A tryptophan on a β-strand, followed directly by a glutamate and an aspartate, was the most distinctive residue of this site on the divalent-cation tolerance protein CutA from Verrucomicrobiota. All structures and binding outcomes here came from computation, and none from experiment.

Target sequence: MLLAWTTVGSLDDANRLARDVIARKLAVCVQIEGPITSHYRWEDKTCEEQEFRLCFKFLEEQHSGLQQHVLAHHPYDTPEWIVVTAEYVAEKFLSWAKANSTNPPL

Starting design, a 65-residue minibinder: MTERELLEARAANIERKMPIRAEDYAEDLAATSDEGERESRIESFAKFLRRSSETLAYVLEKLAQ

Modelled complex:
Amino acid sequence: MLLAWTTVGSLDDANRLARDVIARKLAVCVQIEGPITSHYRWEDKTCEEQEFRLCFKFLEEQHSGLQQHVLAHHPYDTPEWIVVTAEYVAEKFLSWAKANSTNPPL
Amino acid sequence: MTERELLEARAANIERKMPIRAEDYAEDLAATSDEGERESRIESFAKFLRRSSETLAYVLEKLAQ
């Protein structure tokens, strides 16, 4: 199982992306956190912005499709996209994830 | 990929995303009857427009050099 994070500038954008990803079965679960405060540098400026963070939980076979979709539909030009591998997943949760992650082609 | 090619790809990506987000906003606003939710949707779209427009202007200025 994999986890990934991105951020968007509003709850509306976060919810839209999350709903679309789930409807397309590109991830098993999407969790939204926020508002958060982001501190970063851009063009020698210190920036402080309120954002919303999405966490995607997904299977390895979903990685390519999820990544392509999120990057194509993200409201930012240069979005954060960080993927990690889960070292351990509880059996019941993993069984649930596998049951809800596959759609036959229509 | 050259710096110019990267800048061109960024501009194209922003230009493609702006009308899509604008259509989503129009649909969300049409479906919203609550005054507080309406205000929130307007503010969210305005924030998107500001960020997208500032980035696109930066990219276009770099391409003009």

The binder faced the target with two helices. Besides that tryptophan, W42, the target offered a helix carrying D12, D13 and R16, and a loop running from H74 to D77. A script chose the replacements, making each variant from the best design so far, which I call the reference.

## Variant 1: R51M and Y58R

On the binder's second helix, R51 packed against target Y76, and Y58 against target E43. The double variant was predicted to bind less avidly than the reference. No reliable bound arrangement emerged. Losing either the arginine's charge or the tyrosine's ring could have been responsible.

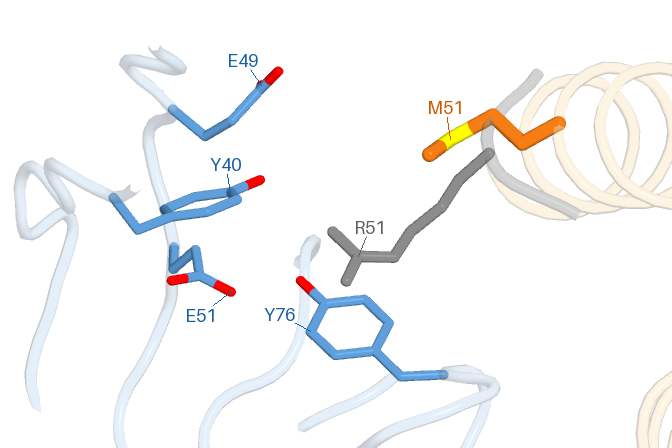
R51M near target Y40, E49, E51 and Y76, with the old side chain gray, the new one orange and target residues blue. Throughout, dashed lines are the polar contacts of just the one model drawn; the text follows the consensus of the predictions, so the two can differ.

## Variant 2: P19E and E54R

Neither P19, in the first helix, nor E54, in the second, had a lasting target contact. The computed binding call was a gain, and both replacements were kept.

E19 stayed out of contact, while R54 hydrogen-bonded to target Y40 and lay against W42. Binder R51 also gained a salt bridge to target E51, and binder T55 packed on target D77. Arginine plausibly suited this aromatic, acidic patch, but removing a proline may also have steadied the first helix.

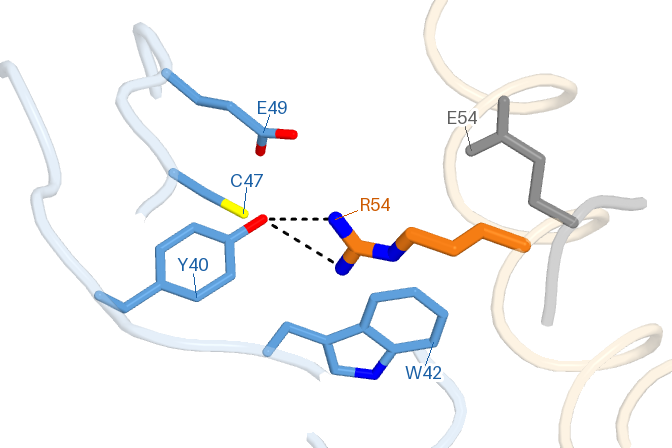
E54R beside target Y40, W42, C47 and E49.

## Variant 3: E43A

The binder's own E43, in the second helix, had no regular partner on the target. With alanine there, predicted binding was comparable. Alanine found no partner either, and the reference stood.

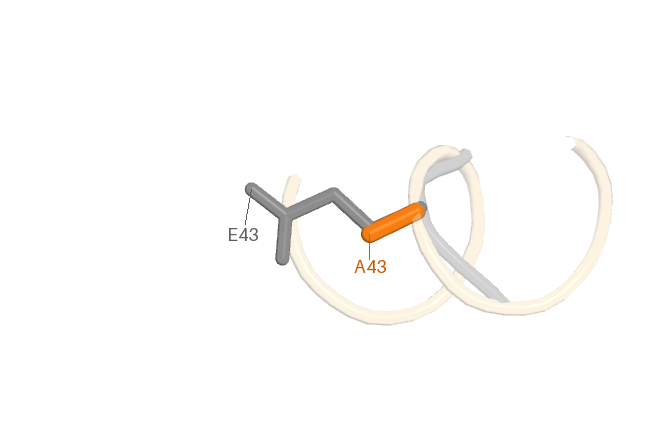
E43A, with no target residue close enough to show.

## Variant 4: D28Y, R41I and K47F

Binder D28 formed a salt bridge with target R16, though it sat near the like-charged D12. Binder R41 paired with that D12, and K47 rested on target G9 while hydrogen-bonding to the G9 and Q50 backbones. The prediction flagged a large affinity loss.

The complex could not be modelled with confidence. These bulky, uncharged side chains could not reproduce the salt bridges, nor phenylalanine the lysine's hydrogen bonds, but the blame could not be apportioned.

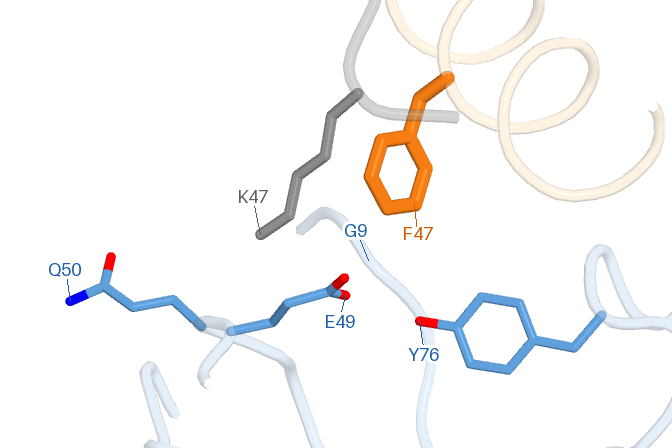
K47F near target G9, E49, Q50 and Y76.

## Variant 5: F48V

F48, in the binder's second helix, packed on target P75. The variant's predicted affinity came out behind the reference. Valine only grazed target P75 and D13. Aromatic rings fit well against proline, and valine was probably too short to substitute.

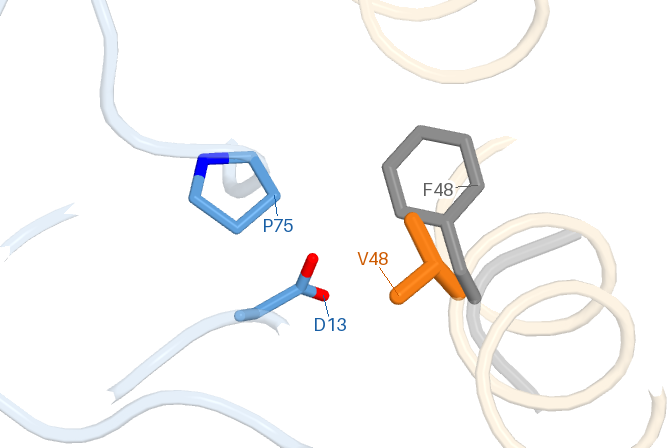
F48V near target D13 and P75.

## Variant 6: I14M

I14, in the binder's first helix, leaned on target D77. The methionine variant was expected to bind less avidly. It still packed on D77, so the contacts did not explain the drop. Perhaps the stiffer, branched isoleucine fitted more snugly.

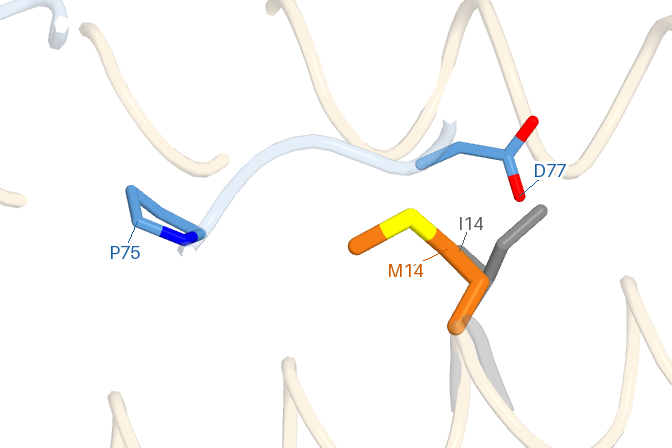
I14M beside target P75 and D77.

## Variant 7: E35P

E35, early in the binder's second helix, made no steady target contact. The computed call was no change in binding, and the reference stayed. Proline also lay clear of the target, and was probably tolerated because a helix's first turn needs no backbone NH donors.

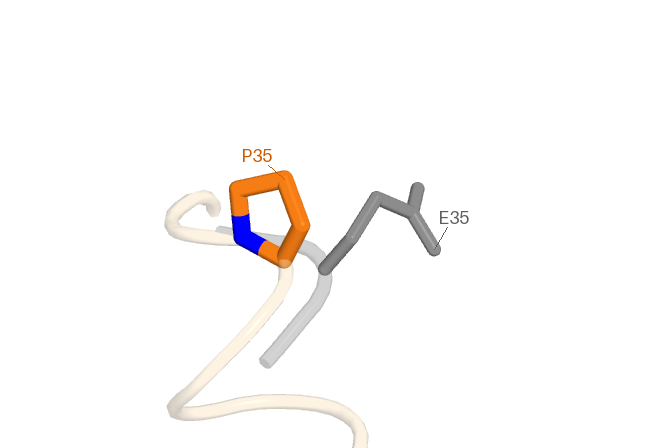
E35P, with no target residue within drawing distance.

## Variant 8: M1Q, R21Y and T55S

Binder M1 was away from the interface, R21 packed and formed a salt bridge with target D13, and T55 packed on target D77. With these replacements, modelled binding was better, and the variant became the reference.

Q1 remained uninvolved. Y21 hydrogen-bonded to D13 and packed on both D13 and P75, while S55 hydrogen-bonded to target E43. Binder R10 gained contacts with target W42 and E43, and binder K17 shifted a backbone hydrogen bond from target Y76 to A72. Binder R16 lost its bond to A72, and binder R41 its salt bridge to D12.

Tyrosine plausibly served both aspartate and proline without setting a positive charge near target R16, though no replacement here was tested alone.

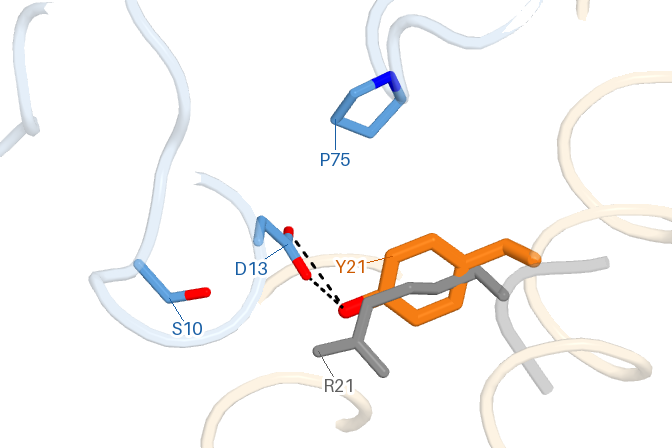
R21Y beside target S10, D13 and P75.

## Variant 9: F45Y

F45, in the binder's second helix, did not consistently touch the target. The prediction flagged little effect on affinity. The added hydroxyl found no target partner, and phenylalanine stayed.

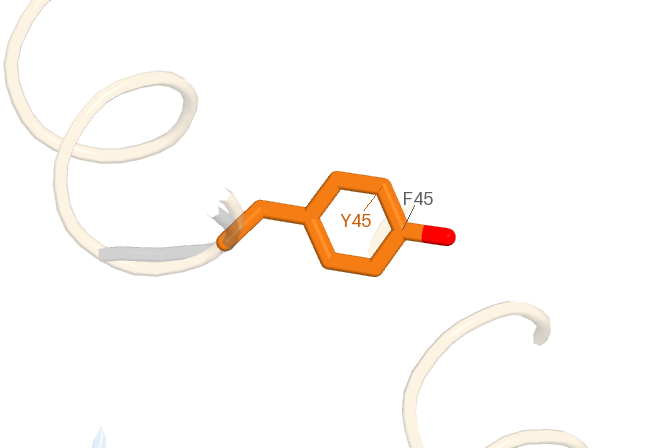
F45Y, with no target residue near enough to appear.

## Variant 10: S55N

Binder S55 hydrogen-bonded to target E43. With asparagine, predicted affinity fell behind the reference.

N55 bonded to target W42 and D77 instead, while binder Y58 lost its packing on target D44 and binder K62 lost its salt bridge there. The larger side chain may have nudged the end of the helix away from that loop.

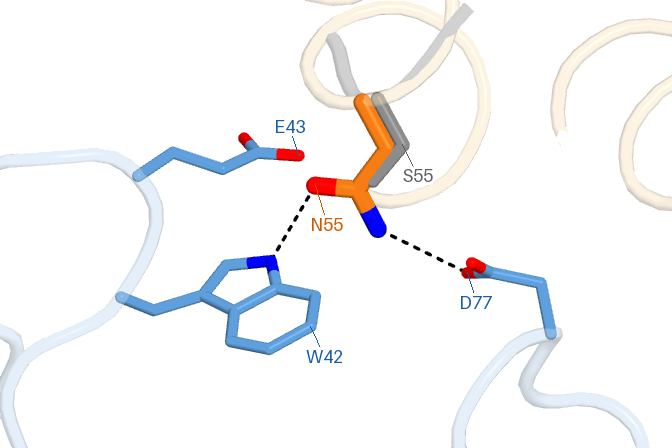
S55N among target W42, E43 and D77.

## Variant 11: R41F

Binder R41 now had a backbone hydrogen bond with target D12 and sat near the target's R16 and R19. The phenylalanine variant was predicted to bind more avidly and was carried forward.

F41 retained the backbone bond and packed on D12, as did binder S44. Once its salt bridge had gone, the arginine was probably a liability among positive neighbors, and the neutral ring replaced repulsion with packing.

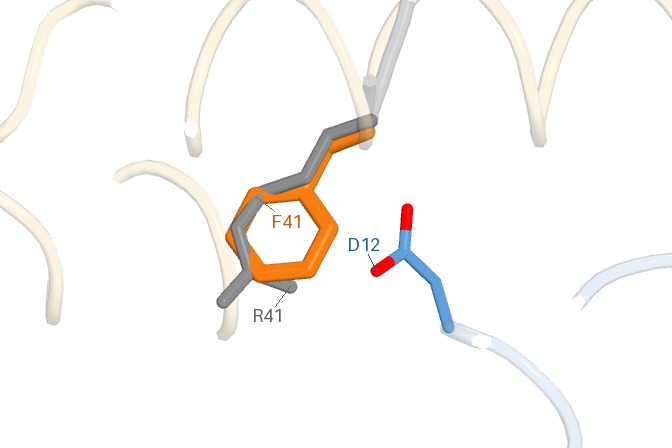
R41F against target D12.

## Variant 12: D28E

D28, in the binder's first helix, held a salt bridge to target R16. The computed binding call for glutamate was a loss.

E28 packed on R16 and paired with both R16 and R19, but binder S44 no longer packed on target D12. The longer side chain may have shifted the binder at a cost that the added salt bridge did not repay.

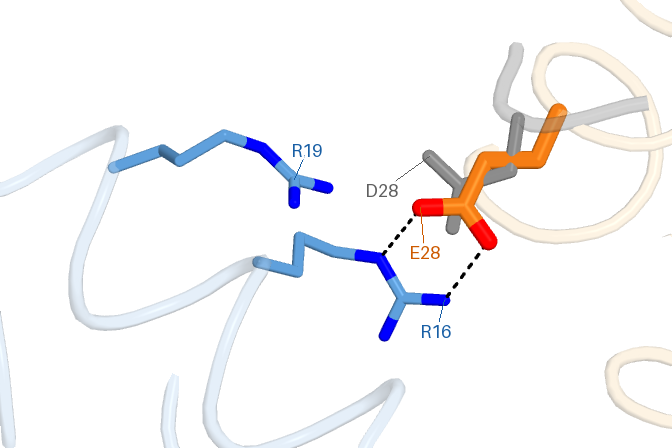
D28E facing target R16 and R19.

## Variant 13: Y58H

Binder Y58 packed on target E43 and D44 and hydrogen-bonded to D44. With histidine in its place, predicted binding was far poorer.

H58 packed on and bonded to E43 but no longer reached D44. Binder R10 lost its packing on target W42, and binder S55 its bond to E43. Tyrosine's longer reach apparently helped hold this whole corner together.

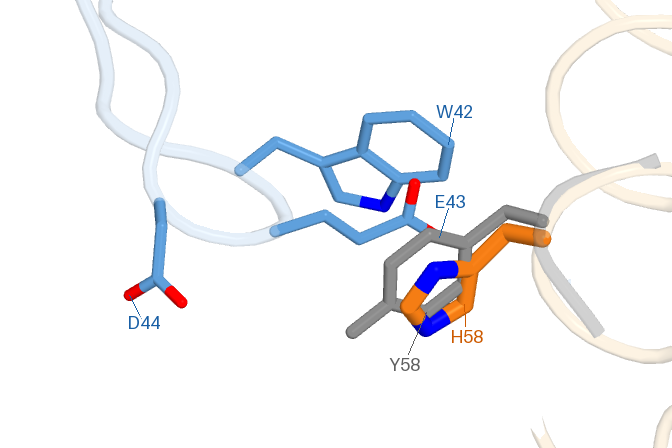
Y58H near target W42, E43 and D44.

## Variant 14: R10D, R54H and Y58K

Binder R10 packed on target W42 and formed salt bridges with E43 and D77. Binder R54 by now merely sat near the like-charged target K45, and Y58 held target E43 and D44. The prediction flagged a large drop in affinity.

No dependable binding geometry was found. Aspartate at position 10 would face acidic residues, and the tyrosine was gone again. Either could have sufficed, and the effect of H54 could not be separated.

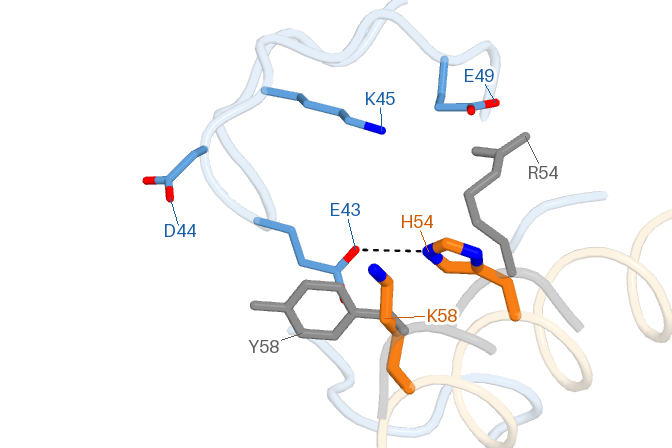
R54H and Y58K near target E43, D44, K45 and E49.

## Variant 15: A11I, A12E and S55N

The binder's first-helix alanines had no lasting target contacts, while S55 bonded to target E43. Predicted affinity came out far behind the reference.

I11 and E12 stayed out of contact. N55 again bonded to target W42 and D77, and binder Y58 again lost its packing on D44. New contacts from binder Y25 to target D13 and R16, and from binder R51 to target E49, did not compensate. The loss exceeded that of S55N alone on an earlier reference, so the alanine replacements may have added strain.

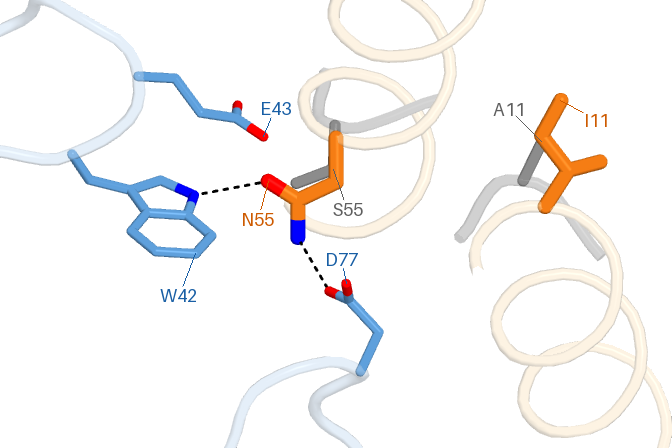
S55N and A11I, shown with target W42, E43 and D77.

## Variant 16: I42R

I42, in the binder's second helix, had no steady contact with the target. The arginine variant was expected to bind more avidly and became the reference. R42 had none either, leaving the gain unexplained by contacts. A longer-range attraction to the acidic site was one possibility.

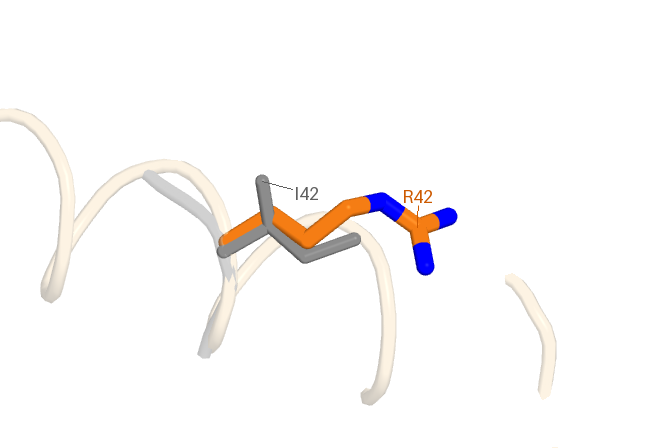
I42R, with no target residue close enough to draw.

## Variant 17: L6R, Y25H and E43A

None of these binder residues regularly touched the target. The computed binding call was no change, so the reference stood. H25 only brushed target R16, while R6 and A43 stayed clear, consistent with peripheral positions.

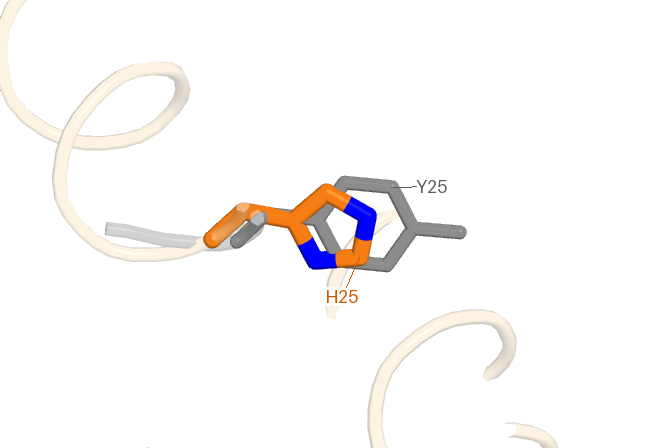
Y25H, with no target residue in drawing range.

## The best design and what the target favored

The best design was variant 16, carrying M1Q, P19E, R21Y, R41F, I42R, E54R and T55S. It had a confidently modelled interface and far better predicted binding than the start.

Final sequence: QTERELLEARAANIERKMEIYAEDYAEDLAATSDEGERESFRESFAKFLRRSSRSLAYVLEKLAQ

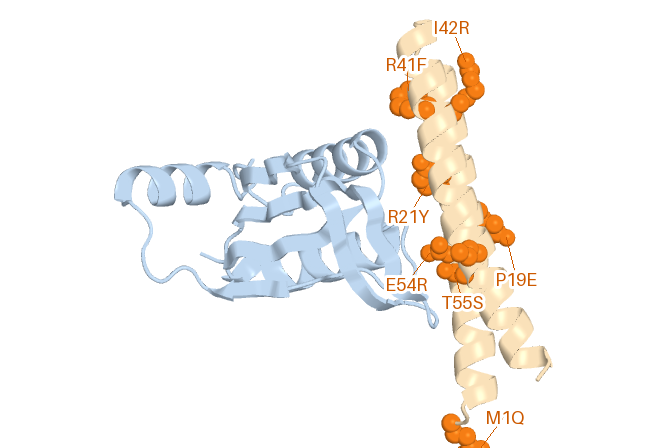
The final complex, with the target pale blue, the binder pale orange and changed side chains as orange spheres.

Around target W42, E43 and D44, the predictions favored tyrosine at binder position 58 and a small hydroxyl side chain at 55, supported by R10 and K62. Along the target's H74 to D77 loop, they favored isoleucine at 14 and an aromatic ring at 48, with Y21 spanning target P75 and D13. On the target's helix, they favored neutral F41 against D12 and a short aspartate at 28 against R16.

Binder K17 and K47 bonded to target backbone, and R51 engaged target Y40 and Y76. None was replaced alone, so the case for keeping them rested mainly on their contacts.

The predictions argued against shrinking the rings at 48 or 58, enlarging 28 or 55 merely to add polar contacts, and leaving an unpaired positive charge at 41. Less directly, they also disfavored an acid at 10 and stripping several interface charges at once.